# Reshaping a minibinder against a staphylococcal EIIA domain

The target was the EIIA type-1 domain of the glucoside-specific EIICBA component from Staphylococcus carnosus, part of the phosphotransferase system that couples sugar uptake to phosphorylation.

Target sequence: DKVFSAKMMGDGIAIKPETGEVVAPFDGKVKMIFPTKHAIGLESKDGIELLIHFGLETVKLDGEGFEILVKENDNIVLGQPLMKVDLNYIKEHADDTITPIIITN

The site spanned strands and the loops and helices around them. There the target offered hydrophobic side chains such as Phe4, Met9, Met32 and Phe34, the histidines His38 and His53, and acidic residues including Glu49, Glu57 and Asp95.

Starting binder: SEELRREFFQTSEVGLSIIQMKVHQLNVLREKLRAGDLSDATRGRFIAVAERARKSIGKLRQLAKDYRARRAAEQQ

Structure prediction before any mutation:
Amino acid sequence: DKVFSAKMMGDGIAIKPETGEVVAPFDGKVKMIFPTKHAIGLESKDGIELLIHFGLETVKLDGEGFEILVKENDNIVLGQPLMKVDLNYIKEHADDTITPIIITN
Amino acid sequence: SEELRREFFQTSEVGLSIIQMKVHQLNVLREKLRAGDLSDATRGRFIAVAERARKSIGKLRQLAKDYRARRAAEQQ
Repeated sequence: DKVFSAKMMGDGIAIKPETGEVVAPFDGKVKMIFPTKHAIGLESKDGIELLIHFGLETVKLDGEGFEILVKENDNIVLGQPLMKVDLNYIKEHADDTITPIIITN
Repeated sequence: SEELRREFFQTSEVGLSIIQMKVHQLNVLREKLRAGDLSDATRGRFIAVAERARKSIGKLRQLAKDYRARRAAEQQ
């Protein structure tokens, strides 16, 4: 099982990932795949909009270390792989792997 | 708290990413309004959602501006 530590930050949490596997936290739809691939926007079947922002200072990596497994407007189900992240690359080239997961609506 | 959330959202690349996601949503809605042969009711709903997104973007940008000004003053 994956192990992480969580931090409550009002509208969301921050997780320190143990792996580079990012999976869907609910059934829903992919709303946006960022051009820099470090983040993905989702919407649940209940209308909750969510941003998963992998790591800090990862936008500057311009997609390096990230592999997107889904497309905008794809329907997704709980547990479905969304992206793969080279965690060691992020640790070496970004500020932190801590990953905010924020409700945006 | 709400202040911590605002600081986190507005002072980091995460806050800018949230704004970018909202701008993307607005652009998608605008394209649906241009392209669709929509009922009056559906068109009205899309317009309302678009206006809420626009207002949210404005509030987030203003909060980012206010936060940066506060931090600059605190560093004086």

This helical minibinder of 76 residues began without a reliable placement on the target. All structures and outcomes here came from prediction, and none was measured. Each mutant was built on and compared with the best design so far, called the template.

## 1. Glu13Ser + Ser17Trp

The Glu13Ser + Ser17Trp mutant scored below the template and was dropped. In the binder's first helix, one swap removed a negative charge and the other, a turn away, replaced a small hydroxyl side chain with a bulky indole. Neither design docked convincingly, so no contact explained the loss.

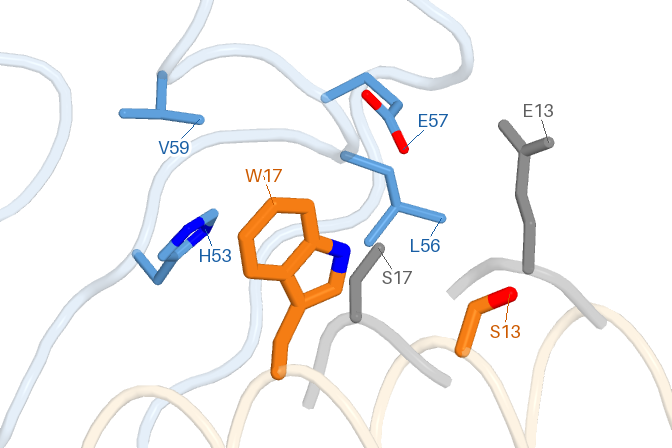
Glu13Ser + Ser17Trp, with the old binder overlaid on the new pose, old side chains in gray, new ones in orange and target His53, Leu56, Glu57 and Val59 in blue. Throughout, dashed lines are the polar contacts of just the one model drawn; the text goes by what most predictions agree on, which may be fewer bonds.

## 2. Arg5Glu

Arg5Glu scored about level with the template and was not kept. Reversing this charge near the start of the first helix left the binder's placement unresolved.

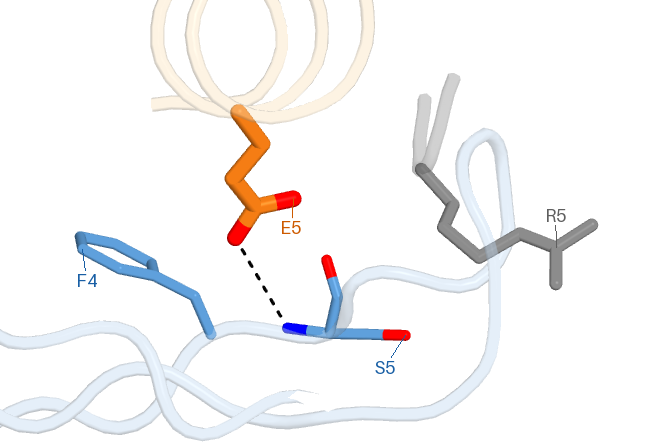
Arg5Glu near target Phe4 and Ser5, with the old binder overlaid on the new pose.

## 3. Phe8Met

With Phe8Met, the design scored below the template, which stayed in place. A flexible thioether replaced a rigid aromatic ring in the first helix, but neither model was certain enough to show why that mattered.

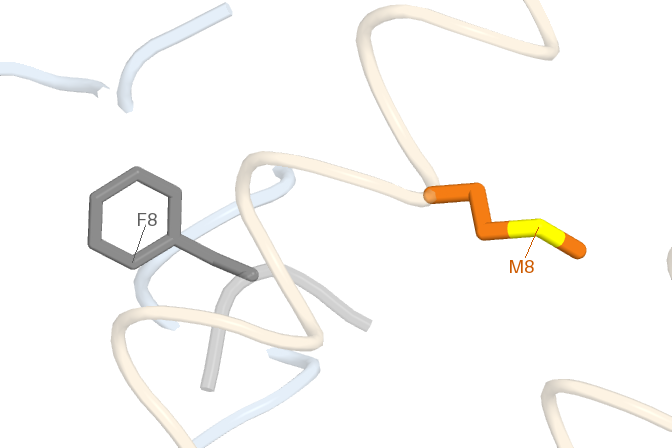
Phe8Met, with the old binder overlaid on the new pose and no target residue close enough to draw.

## 4. Ser17Met

Ser17Met scored below the template and was discarded. This first-helix position lost its hydroxyl and gained a longer, nonpolar side chain. There were no trustworthy contacts to compare, but the single swap showed that serine was preferred to methionine here.

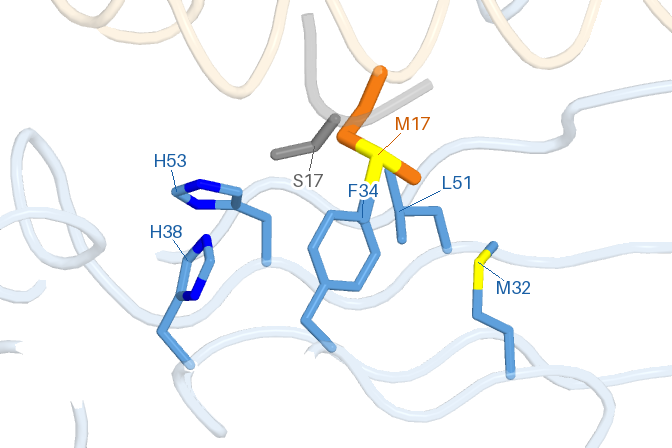
Ser17Met with target Met32, Phe34, His38, Leu51 and His53.

## 5. Glu13Val + Gln20Phe

Together, Glu13Val + Gln20Phe scored below the template, and neither was retained. Two polar side chains on one face of the first helix became hydrophobic. Docking remained uncertain, and the effects of the two swaps could not be separated.

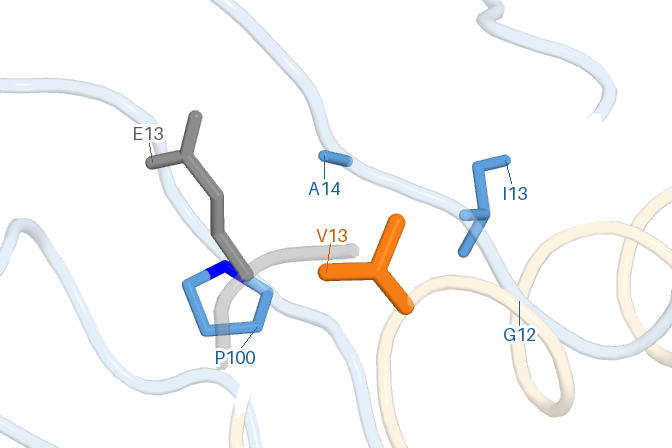
Glu13Val near target Gly12, Ile13, Ala14 and Pro100, with the old binder superposed on the new pose.

## 6. Lys59Arg

Lys59Arg scored slightly above the template and took its place. The binder now had a credible position on the target, although its new arginine, in the second helix, made no persistent contact there. Arginine keeps lysine's charge but spreads it over a flat group with more hydrogen-bond donors. Any benefit was presumably indirect.

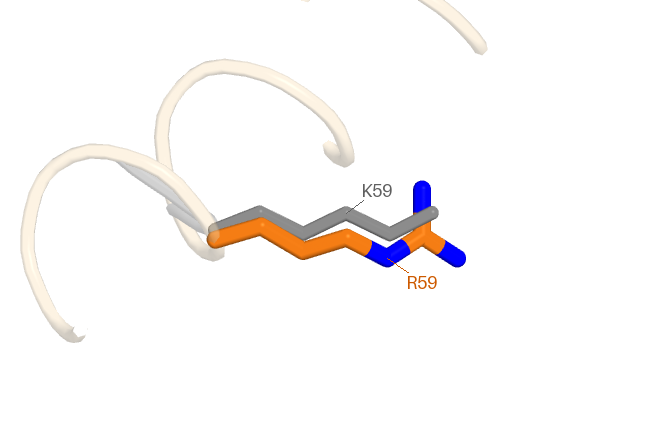
Lys59Arg, with no target residue near enough to show.

## 7. Ala64Val

Adding Ala64Val gave a mutant that scored slightly below the new template, so alanine stayed. This second-helix residue had not engaged the target consistently, and with valine the placement became uncertain again. Beta-branched valine suits helices less well than alanine, which may account for the small loss.

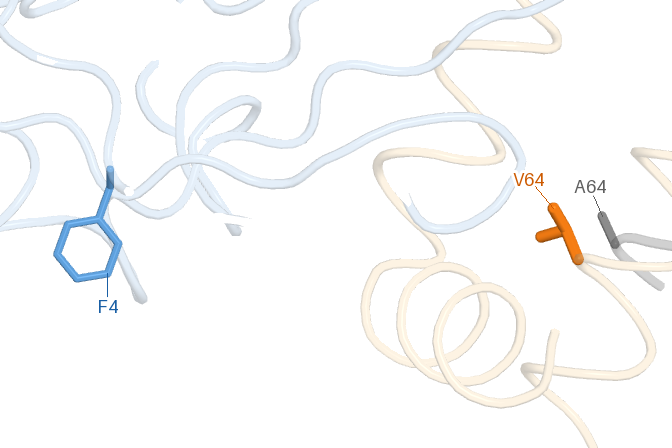
Ala64Val beside target Phe4.

## 8. Leu4Ile

The Leu4Ile mutant scored below the template and was set aside. Binder Leu4, early in the first helix, had no stable partner on the target, yet its isomer left the complex poorly defined. Moving the branch closer to the backbone may have disturbed the helix or its packing; the contacts offered no explanation.

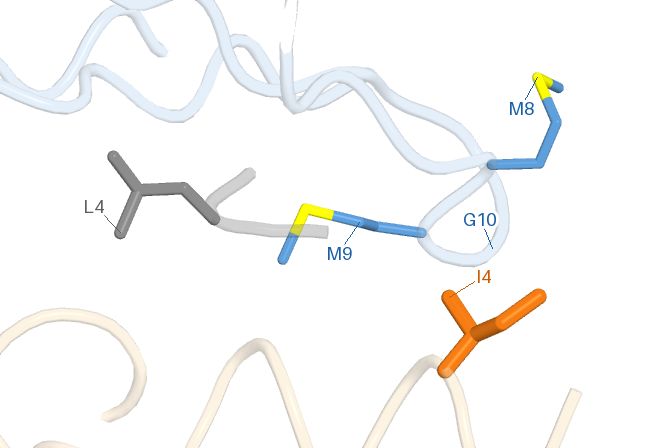
Leu4Ile near target Met8, Met9 and Gly10, with the old binder overlaid on the new pose.

## 9. Lys22His

With Lys22His, the modelled interface improved greatly, and this mutant became the template. The first-helix lysine had rested against target Thr104 and hydrogen-bonded to its backbone. Histidine, shorter and usually neutral, kept the packing but gave up that bond.

The binder also shifted on the target. Its Phe9 now lay against target Glu57, while its Gln10 met target Leu56 and hydrogen-bonded to Glu57. Binder Glu13 lost a hydrogen bond to target His53 but escaped a close approach to the like charge of target Glu57. The gain probably reflected this broader reseating, since the histidine itself found no new partner.

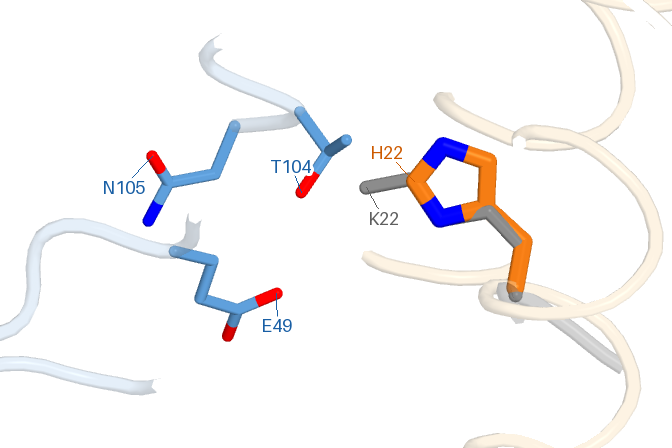
Lys22His with target Glu49, Thr104 and Asn105.

## 10. Phe8Leu

Phe8Leu scored far below the template and was rejected. Binder Phe8 had made no lasting contact with the target, but without it the docking became unreliable. Methionine had also lost ground here, so hydrophobicity alone seemed insufficient. The ring may have supported the binder's own fold.

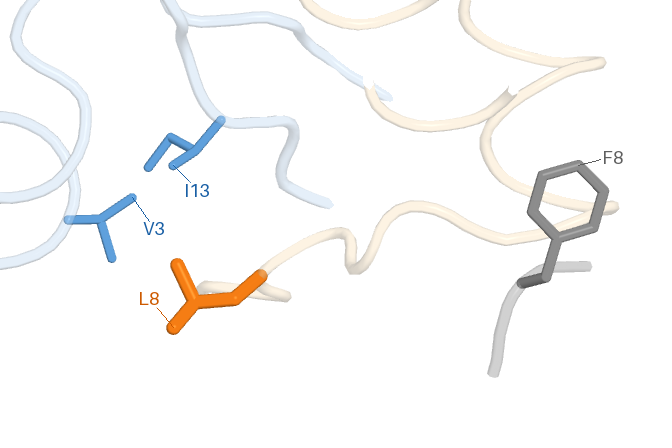
Phe8Leu near target Val3 and Ile13, with the old binder superposed on the new pose.

## 11. Ser17Tyr + Arg70Ile

The modelled interface deteriorated sharply with Ser17Tyr + Arg70Ile, and the template stood. Binder Ser17 had sat against target Phe34 and hydrogen-bonded to target His38 and His53, whereas Arg70, in the binder's second helix, had no regular target contact. The mutant could not be placed with confidence.

Tyrosine carries its hydroxyl much farther from the backbone and probably could not fit where serine had. The second swap may have contributed, but the earlier tryptophan and methionine mutants were also consistent with a need for a small residue at position 17.

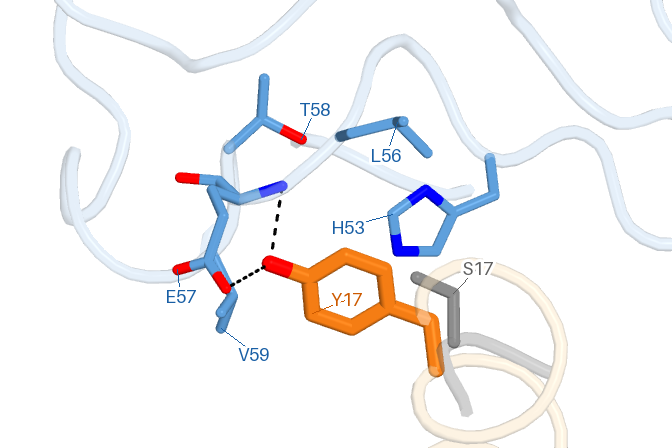
Ser17Tyr near target His53, Leu56, Glu57, Thr58 and Val59, with the old binder overlaid on the new pose.

## 12. Tyr67Phe

Tyr67Phe scored far below the template and went no further. The swap removed only a hydroxyl from a second-helix residue with no sustained target contact, yet the binder lost its defined placement. A polar interaction within the binder was a possible reason, though the interface contacts could not establish one.

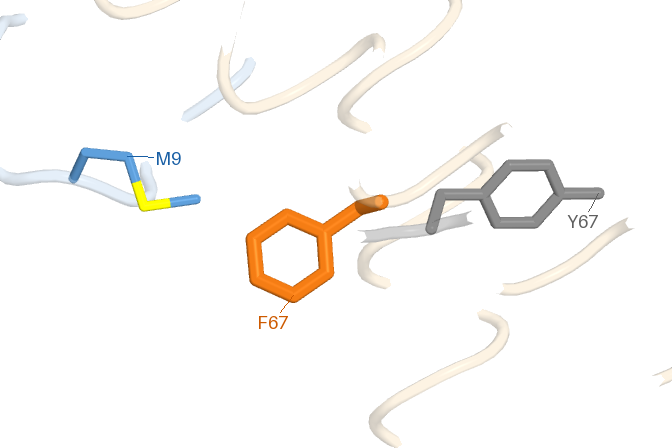
Tyr67Phe near target Met9, with the old binder superposed on the new pose.

## 13. Phe9Arg + Gln10Phe

Phe9Arg + Gln10Phe scored roughly even with the template and was not adopted. In the first helix, Arg9 preserved the packing against target Glu57 and added a salt bridge to it. Binder Phe10 gave up glutamine's hydrogen bonds to target Glu57 and Asp95, stayed against Leu56, and reached target Lys2, Ser5 and Pro100.

Elsewhere, binder Arg6 gained contact with target Asp95 and a salt bridge to Asp96, and binder Glu13 recovered its bond to target His53. Binder Arg45 lost its salt bridges to target Glu43 and Glu49, along with an unfavorable approach to Lys31. Gains at one end of the site apparently offset losses at the other.

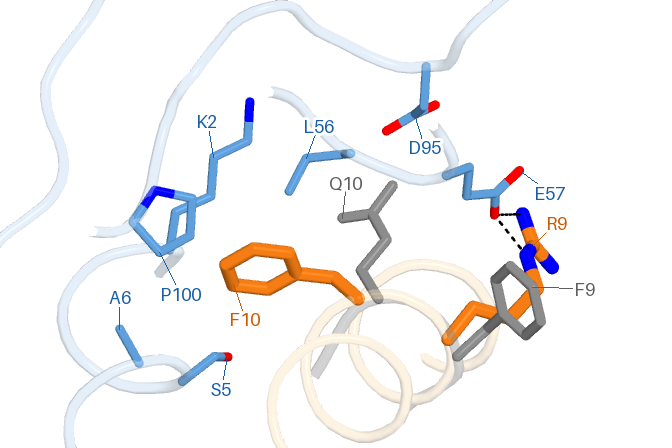
Phe9Arg + Gln10Phe with target Lys2, Ser5, Ala6, Leu56, Glu57, Asp95 and Pro100.

## 14. Glu13Phe

Under Glu13Phe, the modelled interface deteriorated severely, so glutamate was retained. Binder Glu13 had nestled against target His53, Glu57 and Val59 and hydrogen-bonded to the backbone of Glu57, Thr58 and Val59. With phenylalanine, no dependable arrangement emerged.

A carboxylate can accept hydrogen bonds from a run of backbone amides, and a phenyl ring cannot substitute for it. That probably made glutamate an anchor. Serine and valine had appeared here in losing mutants too, although both came with other swaps.

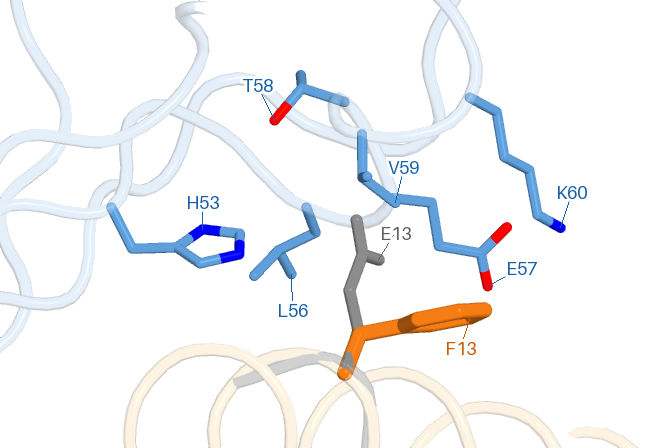
Glu13Phe with target His53, Leu56, Glu57, Thr58, Val59 and Lys60.

## 15. Ile18Phe

The Ile18Phe mutant scored far below the template and was dropped. Binder Ile18, midway along the first helix, had fitted against target Met9 and Thr104, and replacing it left the docking in doubt. Both side chains are hydrophobic, so the size and shape of the ring were the likelier problem.

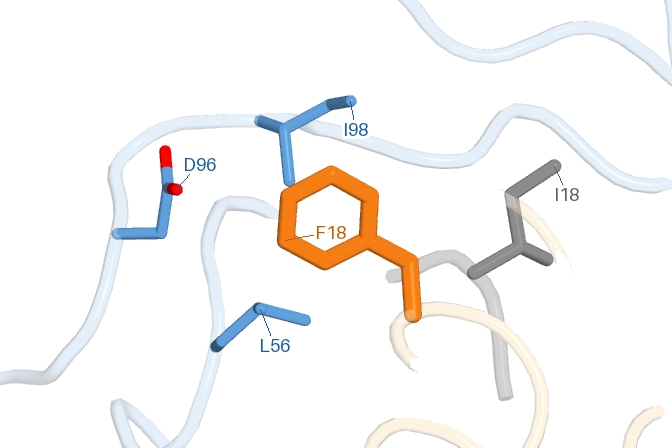
Ile18Phe near target Leu56, Asp96 and Ile98, with the old binder overlaid on the new pose.

## 16. Thr11Tyr

Thr11Tyr scored much the same as the template and was not carried forward. The first-helix threonine had touched target Ser5, while the longer tyrosine reached target Met8. Binder Glu7 gained a salt bridge to target Lys7, and binder Met21 met target Thr104. In exchange, binder Phe9 and Gln10 lost their contacts with target Glu57, whose charge again lay close to binder Glu13. The ring seemed to be accommodated without net benefit.

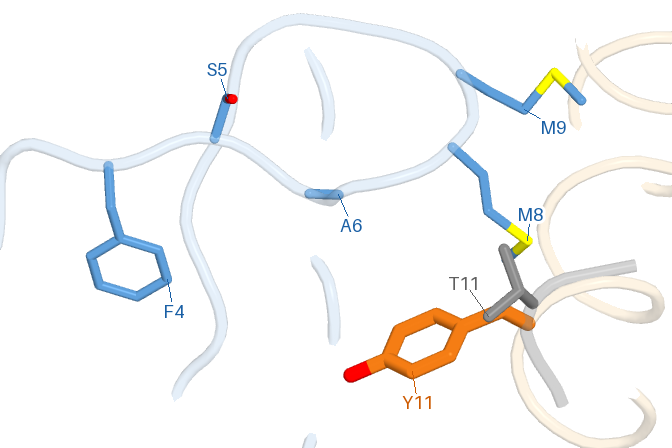
Thr11Tyr with target Phe4, Ser5, Ala6, Met8 and Met9.

## 17. Phe9Leu + Met21Leu

With Phe9Leu + Met21Leu, the modelled interface improved, and both first-helix swaps entered the template. Binder Leu9 no longer held phenylalanine's contact with target Glu57. At binder position 21, methionine had lain against target Gly41 and Leu51, whereas leucine met target Met32 and Thr104. Binder Glu13 also regained its hydrogen bond to target His53.

Branched, less flexible leucine may have suited the surface around target Met32, or removing the ring at binder position 9 may have let the helix settle. Neither swap was tested alone, so the credit belonged to the pair.

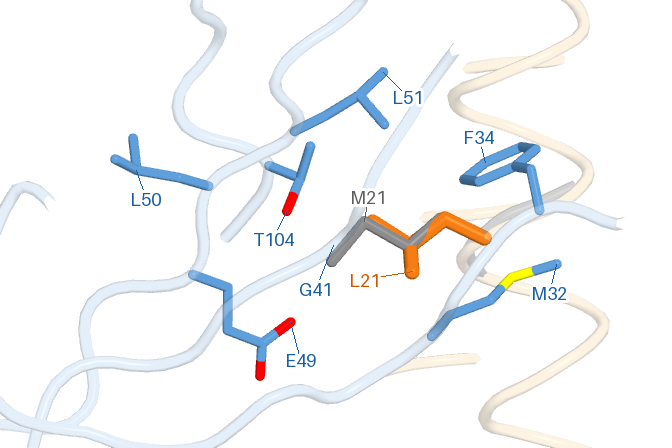
Met21Leu with target Met32, Phe34, Gly41, Glu49, Leu50, Leu51 and Thr104.

## The resulting design

The best design carried Phe9Leu + Met21Leu + Lys22His + Lys59Arg. It scored far above the start, though its predicted interface was only moderately confident.

Final sequence: SEELRREFLQTSEVGLSIIQLHVHQLNVLREKLRAGDLSDATRGRFIAVAERARKSIGRLRQLAKDYRARRAAEQQ

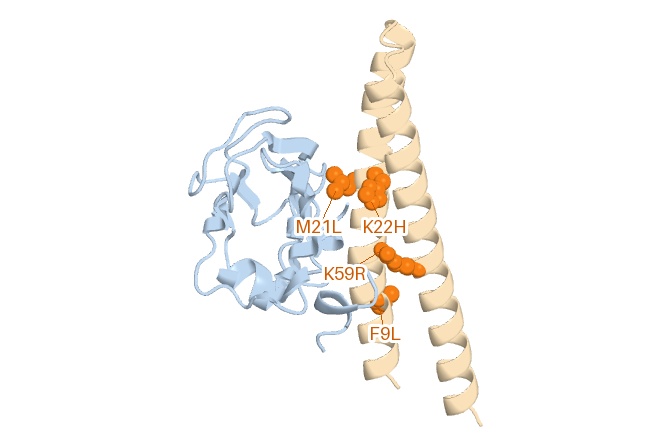
The whole final complex, with the target in pale blue, the binder in pale orange and side chains that differ from the start as orange spheres.

## What this target wants from a binder

The predictions favored a first helix with a polar core to its binding face. Glutamate at position 13 bonded to target His53 and the backbone of Glu57 and Thr58, while a small serine at 17 bonded to target His38 and His53. Compact hydrophobic residues lay alongside: Val14 against target Phe4 and His53, Ile18 against target Met9 and Thr104, and Leu21 against target Met32 and Thr104. At binder position 22, also beside target Thr104, histidine was strongly preferred to lysine.

Positive charges and hydrogen-bond donors met the site's acidic residues. Binder Arg6 paired with target Asp95, and the second helix brought Arg45 to target Glu43 and Glu49 and Arg52 to Glu49. Binder Gln10, His24 and Gln25 bonded to target Glu57, Glu72 and Glu49, respectively. None of these binder residues was probed by a single swap.

Binder positions 9 to 11 tolerated varied side chains. Elsewhere, the predictions favored avoiding aromatic bulk at 13, 17 and 18, and keeping binder Leu4, Phe8, Tyr67 and, less strongly, Ala64, where even conservative swaps lost ground although the original residues had no consistent contact with the target.